Student: A phenylalanine on a helix near the target's C-terminus stands out at this site, with lysine and arginine side chains around it. The target is a bacterial tRNA-specific adenosine deaminase, and its partner is a 79-residue minibinder.

Target: MDDHDWMQRALALAEQAAAVGEVPVGAVLVRDDRVLGEGFNQPIRACDPSAHAEIVALRQAARAQANYRLPGSTLYVTLEPCTMCFGALVHARVSRLVYAASEPRAGVCESQLQLPQVDFYNHRMVVEGGLLAAQSATLLKTFFAGRRVKR

Starting binder: MTREEAYALVDRLVEVIEDTLDREEIERILDELREIDDEEAVMALFFRAYDLVKDRDPEAADEAINRAFDVAEEIDARQ

Folding the sequences together gives this model.
Amino acid sequence: MDDHDWMQRALALAEQAAAVGEVPVGAVLVRDDRVLGEGFNQPIRACDPSAHAEIVALRQAARAQANYRLPGSTLYVTLEPCTMCFGALVHARVSRLVYAASEPRAGVCESQLQLPQVDFYNHRMVVEGGLLAAQSATLLKTFFAGRRVKR
Amino acid sequence: MTREEAYALVDRLVEVIEDTLDREEIERILDELREIDDEEAVMALFFRAYDLVKDRDPEAADEAINRAFDVAEEIDARQ
């Protein structure tokens, strides 16, 4: 499967988040053409402020591997990571991060900060954005507009 | 307008809605926001309008929040 196929899988997970009233973000962690872990955004339903799609996917993968270090892996996520998730990916030694839509308010790969380019991390990921960005952006905008105040 | 200018206008809109609900100022800001031609700025408007729903005073702010979504959707439809 290629990057496009993995991101489509992450988008399907984002739709599951939307279906339960959560901001639609999905993530898939892949190594050697296999899913190590996956998840969707669920901080409200899990009562866990850290339950972003990336963290859910990392936790699943780390538990299955009996190791919190996941070198050689690629994370596909439908939205540019925040500071919390980027830091978790560094700690997990994820090798490559691919995200779809930019997150203008809290994104830290290209939007608010450029953490991939900072020198103090003891691990450096290859980071690419924009893959299926239009599809991810549409899902987010549809979700947000559907949450407008009803009279 | 620049992306940074659009972000500042979105932030100003949120501030007016949360603080004063000055309808004339809100409409002036919304008119300026219609000039957005940057995808990231439109997304910022969607995100911030959603934040207002979560924290709103239900009766006082509801129309202004929905108008922000209306403008965001209007900009998005012409992209």
């Amino acid at each position: 499967m290629d990057d496009h196929d993995w991101m489509q899988r992450a988008l399907a997970l984002a739709e599951q988040a939307a279906a339960v009233g959560e901001v639609p973000v999905g993530a898939v962690l892949v190594r050697d053409d296999r899913v190590l872990g996956e998840g969707f955004n669920q901080p409200i339903r899990a009562c866990d402020p850290s339950a972003h799609a990336e963290i859910v996917a990392l936790r699943q993968a780390a538990r299955a591997q009996a190791n919190y270090r996941l070198p050689g892996s690629t994370l596909y996520v439908t939205l540019e990571p925040c500071t919390m998730c980027f830091g978790a990916l560094v700690h997990a030694r994820v090798s490559r991060l691919v995200y779809a839509a930019s997150e203008p308010r809290a994104g830290v790969c290209e939007s608010q900060l450029q953490l991939p380019q900072v020198d103090f991390y003891n691990h450096r990921m290859v980071v690419e954005g924009g893959l299926l960005a239009a599809q991810s952006a549409t899902l987010l905008k549809t979700f947000f507009a559907g949450r407008r105040v009803k009279r | 307008m620049t992306r940074e200018e659009a972000y500042a206008l979105v932030d100003r809109l949120v501030e007016v809605i949360e603080d004063t609900l000055d309808r004339e100022e809100i409409e002036r800001i919304l008119d300026e926001l219609r000039e957005i031609d940057d995808e990231e700025a439109v997304m910022a408007l969607f995100f911030r309008a959603y934040d207002l729903v979560k924290d709103r005073d239900p009766e006082a702010a509801d129309e202004a929040i929905n108008r922000a979504f209306d403008v965001a959707e209007e900009i998005d439809a012409r992209q």

How do they meet?

Tutor: That residue is target F144, and binder F46, F47, Y50 and F69 gather around it from helices 3 and 4. All the structures and outcomes we discuss are computed predictions, not measurements.

Student: Take the binder replacements E18R in helix 1, with I36A and D57N in loops. None of the original residues keeps a steady target contact. What happens?

Tutor: The design ranks far worse than the start and has no reliable placement on the target. The contacts don't explain why.

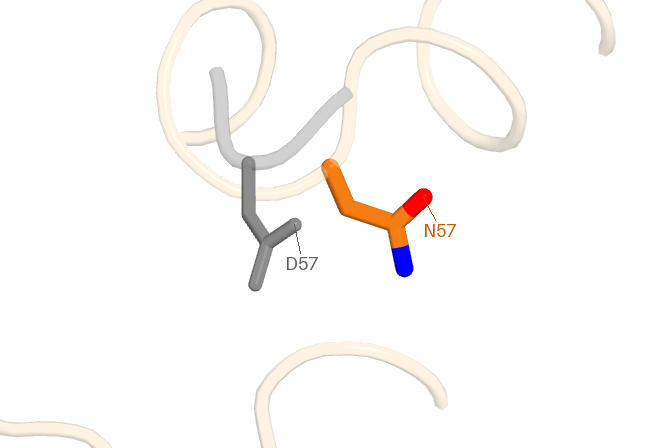
D57N overlaid on the earlier pose, old side chain gray and new orange; target residues, blue in close-ups, are too distant to appear. In every panel, a dashed line is a polar contact in that particular model; the text counts only contacts that most of the models share.

Student: What about N66D? This helix 4 asparagine makes backbone hydrogen bonds with target R148 and V149.

Tutor: It is predicted to diminish binding sharply, leaving the pose uncertain. Aspartate lacks the amide's hydrogen bond donor, which the V149 backbone probably needs.

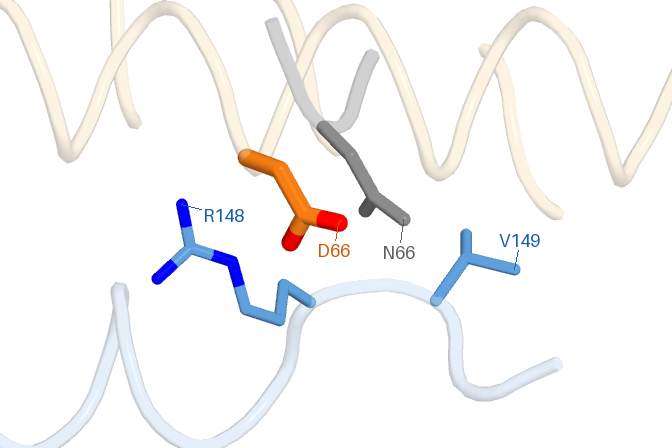
N66D overlaid on the earlier pose, beside target R148 and V149.

Student: Suppose E40G, F47W and F69Y come together. E40 hydrogen-bonds to target S102, F47 rests against target L79, E103, P104 and F144, and F69 against target F144, A145 and R148.

Tutor: That design ranks far worse, with no dependable pose. Tryptophan may crowd its niche, but no single replacement can be blamed.

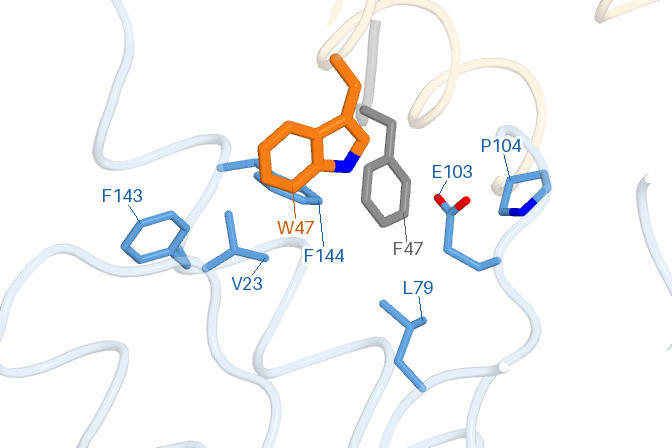
F47W overlaid on the earlier pose, among target L79, P104 and F144.

Student: And F47W with Y50S and D76E? Y50 touches target V23, F143, F144 and R147, while D76 forms a salt bridge with target K141.

Tutor: The modelled interface deteriorates severely, and the placement becomes unreliable. Serine cannot cover the surface tyrosine does, which may contribute.

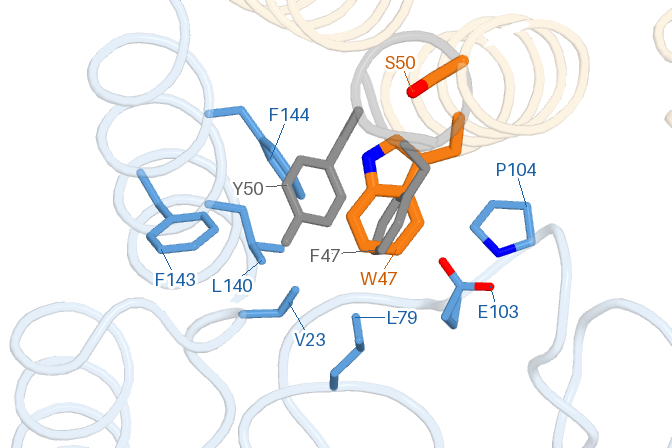
F47W and Y50S near target V23, P104, F143 and F144.

Student: What does D76E do alone, lengthening K141's partner on helix 4?

Tutor: It ranks worse. Both the packing and the salt bridge persist, so the contacts offer no explanation; perhaps the more flexible side chain costs more to hold still.

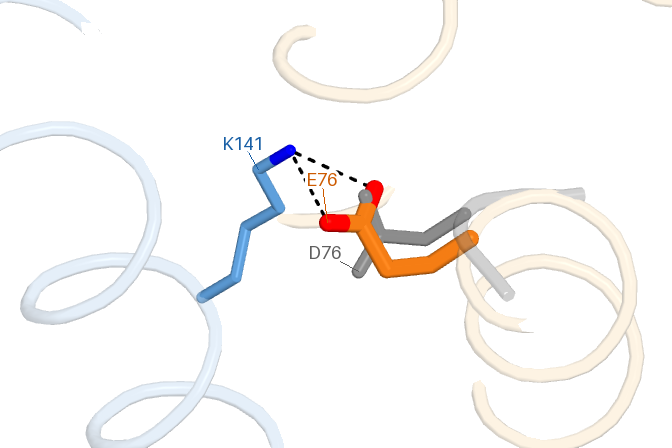
D76E beside target K141.

Student: How about F47R and Y50F, changing two rings that touch target F144, plus I65L at a helix 4 position without steady target contact?

Tutor: Together they are predicted to diminish binding greatly, and no clear pose emerges. Adding a charge, removing a hydroxyl or altering the binder's own packing could each matter.

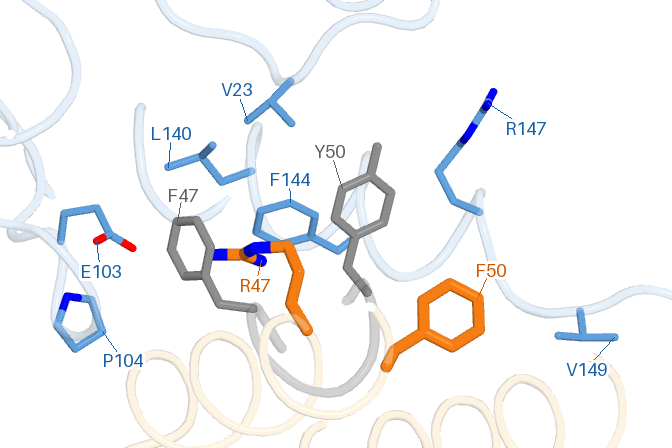
F47R and Y50F overlaid on the earlier pose, near target V23, P104, F144 and R147.

Student: And F47R by itself, replacing the ring that lies against target L79, P104 and F144?

Tutor: It also ranks far worse, without a trustworthy pose, so this replacement is enough to do the damage. These mostly nonpolar surroundings probably suit a charge poorly, despite nearby target E103.

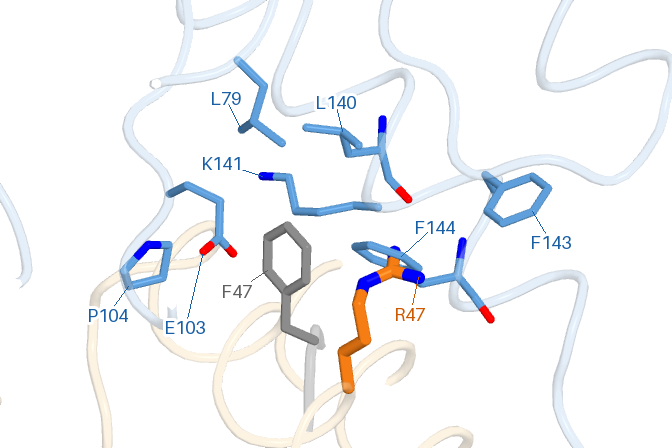
F47R overlaid on the earlier pose, among target L79, E103, P104 and F144.

Student: Binder E63, on helix 4, has no lasting target contact. What follows from E63K?

Tutor: The modelled interface deteriorates badly, leaving no convincing placement. Direct contacts don't account for it, though a positive charge may be unwelcome near the target's arginine-rich tail.

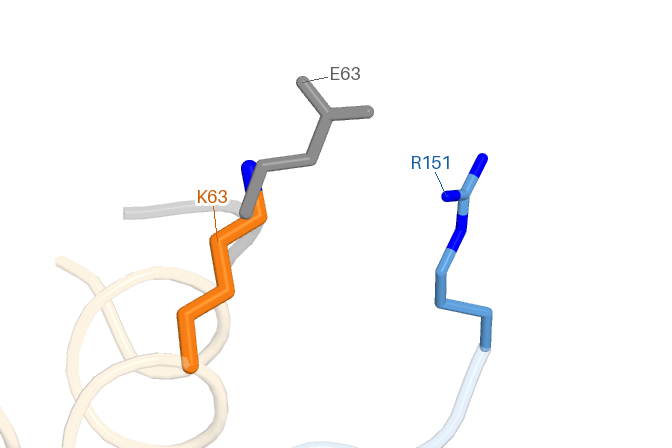
E63K overlaid on the earlier pose, near target R151.

Student: A44, on binder helix 3, touches target P104. How does A44M fare?

Tutor: It ranks better and becomes the current lead. Methionine keeps P104 and reaches target R105, suggesting that its length covers surface alanine leaves open. Binder D51 also comes against R105, while binder Y7 loses P104.

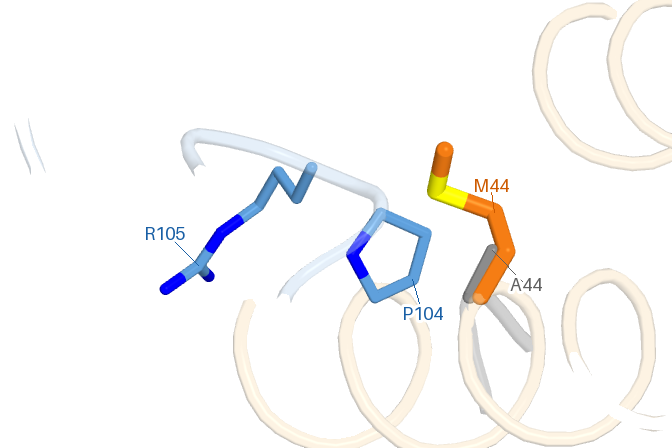
A44M beside target P104 and R105.

Student: K54, on the same helix, puts a positive charge near target R105. What about K54L?

Tutor: Against the current lead it ranks far worse, and the pose is uncertain. Removing a like charge might seem helpful, so the contacts leave this unexplained.

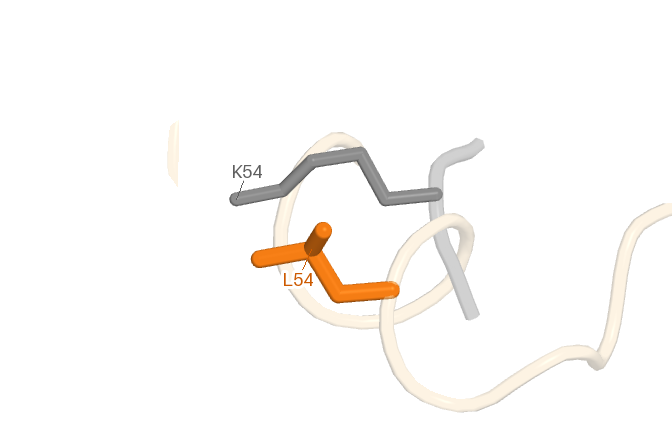
K54L overlaid on the earlier pose, with no target residue close enough to draw.

Student: Suppose K54L comes with M44Y and F46W. M44 touches target P104 and R105, and F46 touches target K141 and F144.

Tutor: The modelled interface improves, and all three enter the current lead. Y44 retains P104 and R105, W46 adds target A145 to its predecessor's contacts, and L54 has no steady partner. Binder F69 and E73 give up A145, and binder M43 loses target L140. The larger rings may cover the site better, but neither is tested alone. Evidently K54L's outcome depends on what accompanies it.

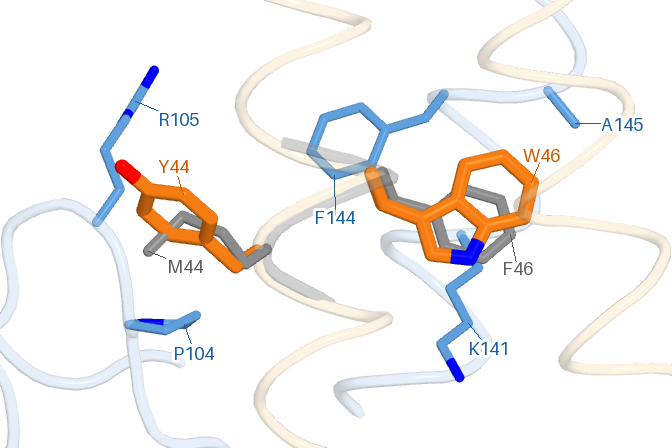
F46W and M44Y with target P104, R105, K141, F144 and A145.

Student: What of D57P, where the loop aspartate has no steady hold on the target?

Tutor: It is predicted to boost binding and joins the current lead. P57 makes a backbone hydrogen bond with target R151. Binder E59 and D62 also meet R151, D62 through a salt bridge, while binder R56 leaves target V149. Proline may stiffen the loop into a shape that receives the tail.

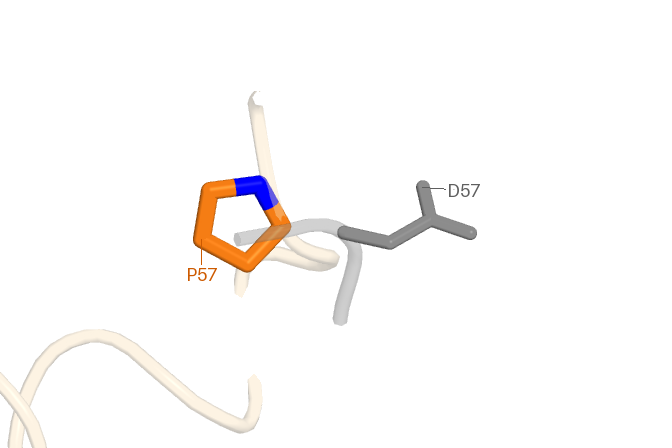
D57P, with no target residue close enough to draw.

Student: E40D shortens the helix 3 side chain that hydrogen-bonds to target S102. Does that matter?

Tutor: The ranking is essentially unchanged, and the current lead keeps E40. Aspartate only grazes target S102 and P104; binder M43 regains target L140, and binder D51 stops packing against target R105. The hydrogen bond seems dispensable, or its loss is offset.

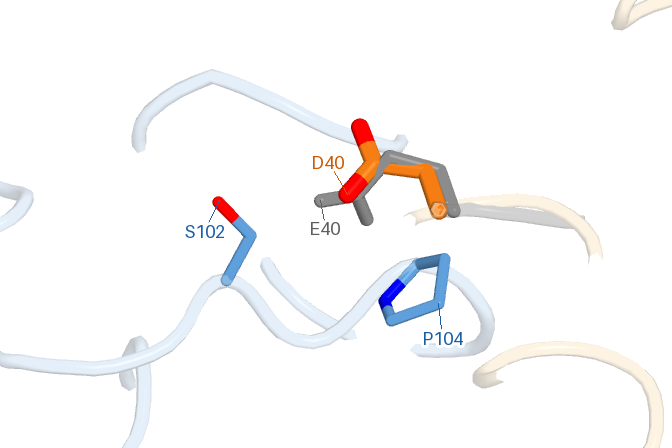
E40D near target S102 and P104.

Student: Binder F47 now touches target L79, E103, P104, R105, L140 and F144. What does F47Y do?

Tutor: The design ranks worse. Tyrosine loses both leucines while keeping the other contacts, and a backbone hydrogen bond to target R148 shifts from binder F69 to N66. The hydroxyl probably fits poorly beside the leucines.

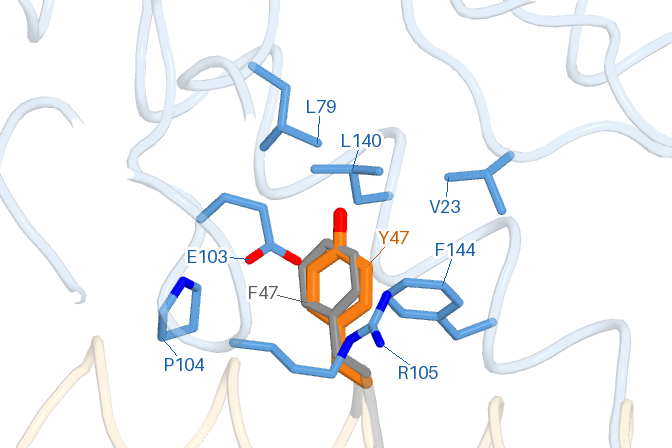
F47Y among target L79, P104, L140 and F144.

Student: And Y44E, replacing the ring against target P104 and R105?

Tutor: The modelled interface deteriorates sharply. Glutamate keeps only P104, and binder F47 also loses R105. Despite the opposite charges, R105 seems to favor an uncharged packing surface at this position.

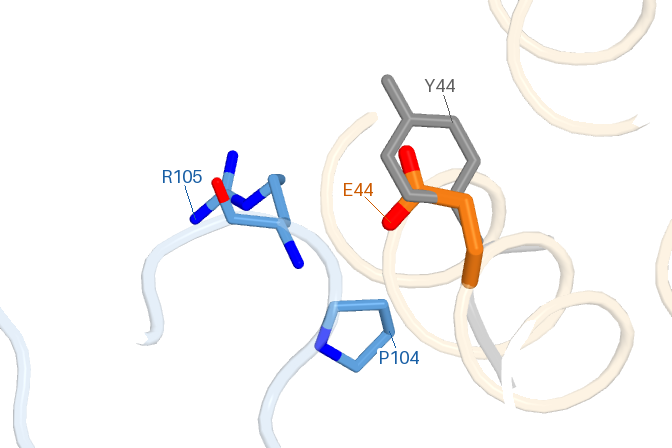
Y44E beside target P104 and R105.

Student: M43, on binder helix 3, spans target P104, A137 and K141. How does M43V compare?

Tutor: It is predicted to diminish binding greatly. Valine touches only P104, binder F47 loses that proline, and a new salt bridge from binder E39 to K141 doesn't compensate. Valine is probably too short to link the target's loop and helix.

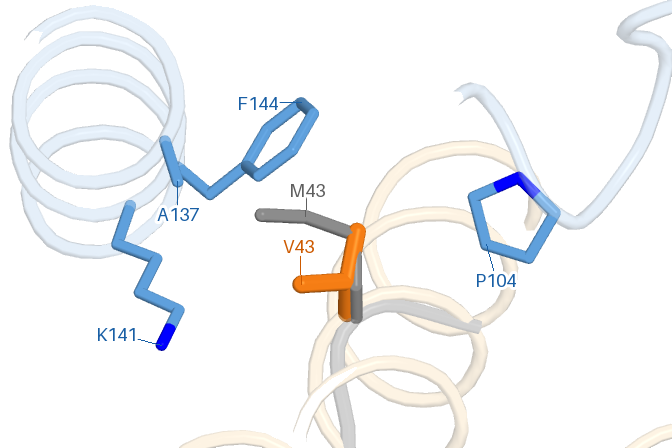
M43V with target P104, A137, K141 and F144.

Student: What about F47K, P57E and P58Y together? F47 sits against target F144 and the leucines, P57 hydrogen-bonds to target R151, and its loop neighbor P58 just brushes that arginine.

Tutor: This design ranks far worse and has no reliable pose. Lysine may suffer as arginine does at 47, and losing the prolines may loosen the loop, but their effects can't be separated.

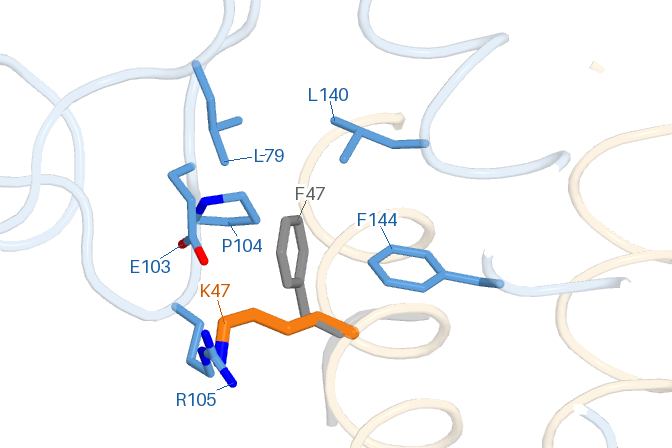
F47K overlaid on the earlier pose, among target L79, P104, L140 and F144.

Student: Which design is best overall?

Tutor: The one carrying A44Y, F46W, K54L and D57P. It ranks far better than the start, and its interface is predicted with confidence.

Its sequence is: MTREEAYALVDRLVEVIEDTLDREEIERILDELREIDDEEAVMYLWFRAYDLVLDRPPEAADEAINRAFDVAEEIDARQ

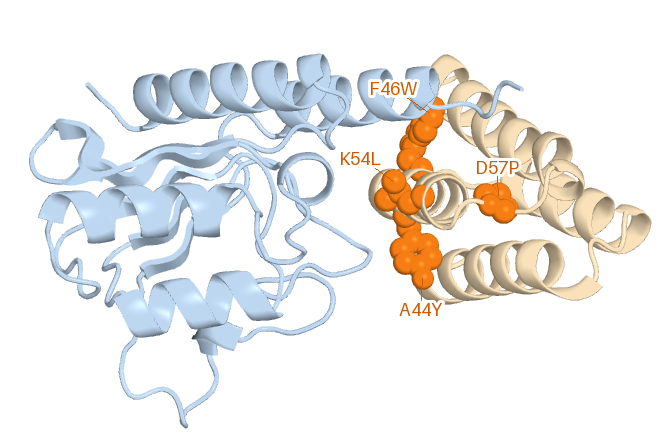
The whole final complex, target pale blue and binder pale orange, with side chains that differ from the start as orange spheres.

Student: So what does this target want from a binder?

Tutor: The predictions favor a nonpolar and aromatic face on helix 3 spanning target P104 and F144. On the binder, that means phenylalanine at 47, methionine's reach at 43, and a large uncharged residue at 44, with W46, Y50 and helix 4's F69 surrounding F144.

Around that patch, they favor partners for the target's basic residues: binder D76 for K141, D70 and E73 for R148, D51 for R105, and D62 for R151. Asparagine at 66 and proline at 57 help hold the tail in the models.

They disfavor a positive charge or hydroxyl at 47, valine at 43, glutamate at 44 or 76, aspartate at 66, and lysine at 63. Leucine at 54 fares well only alongside the larger rings at 44 and 46, so avoid adopting it alone.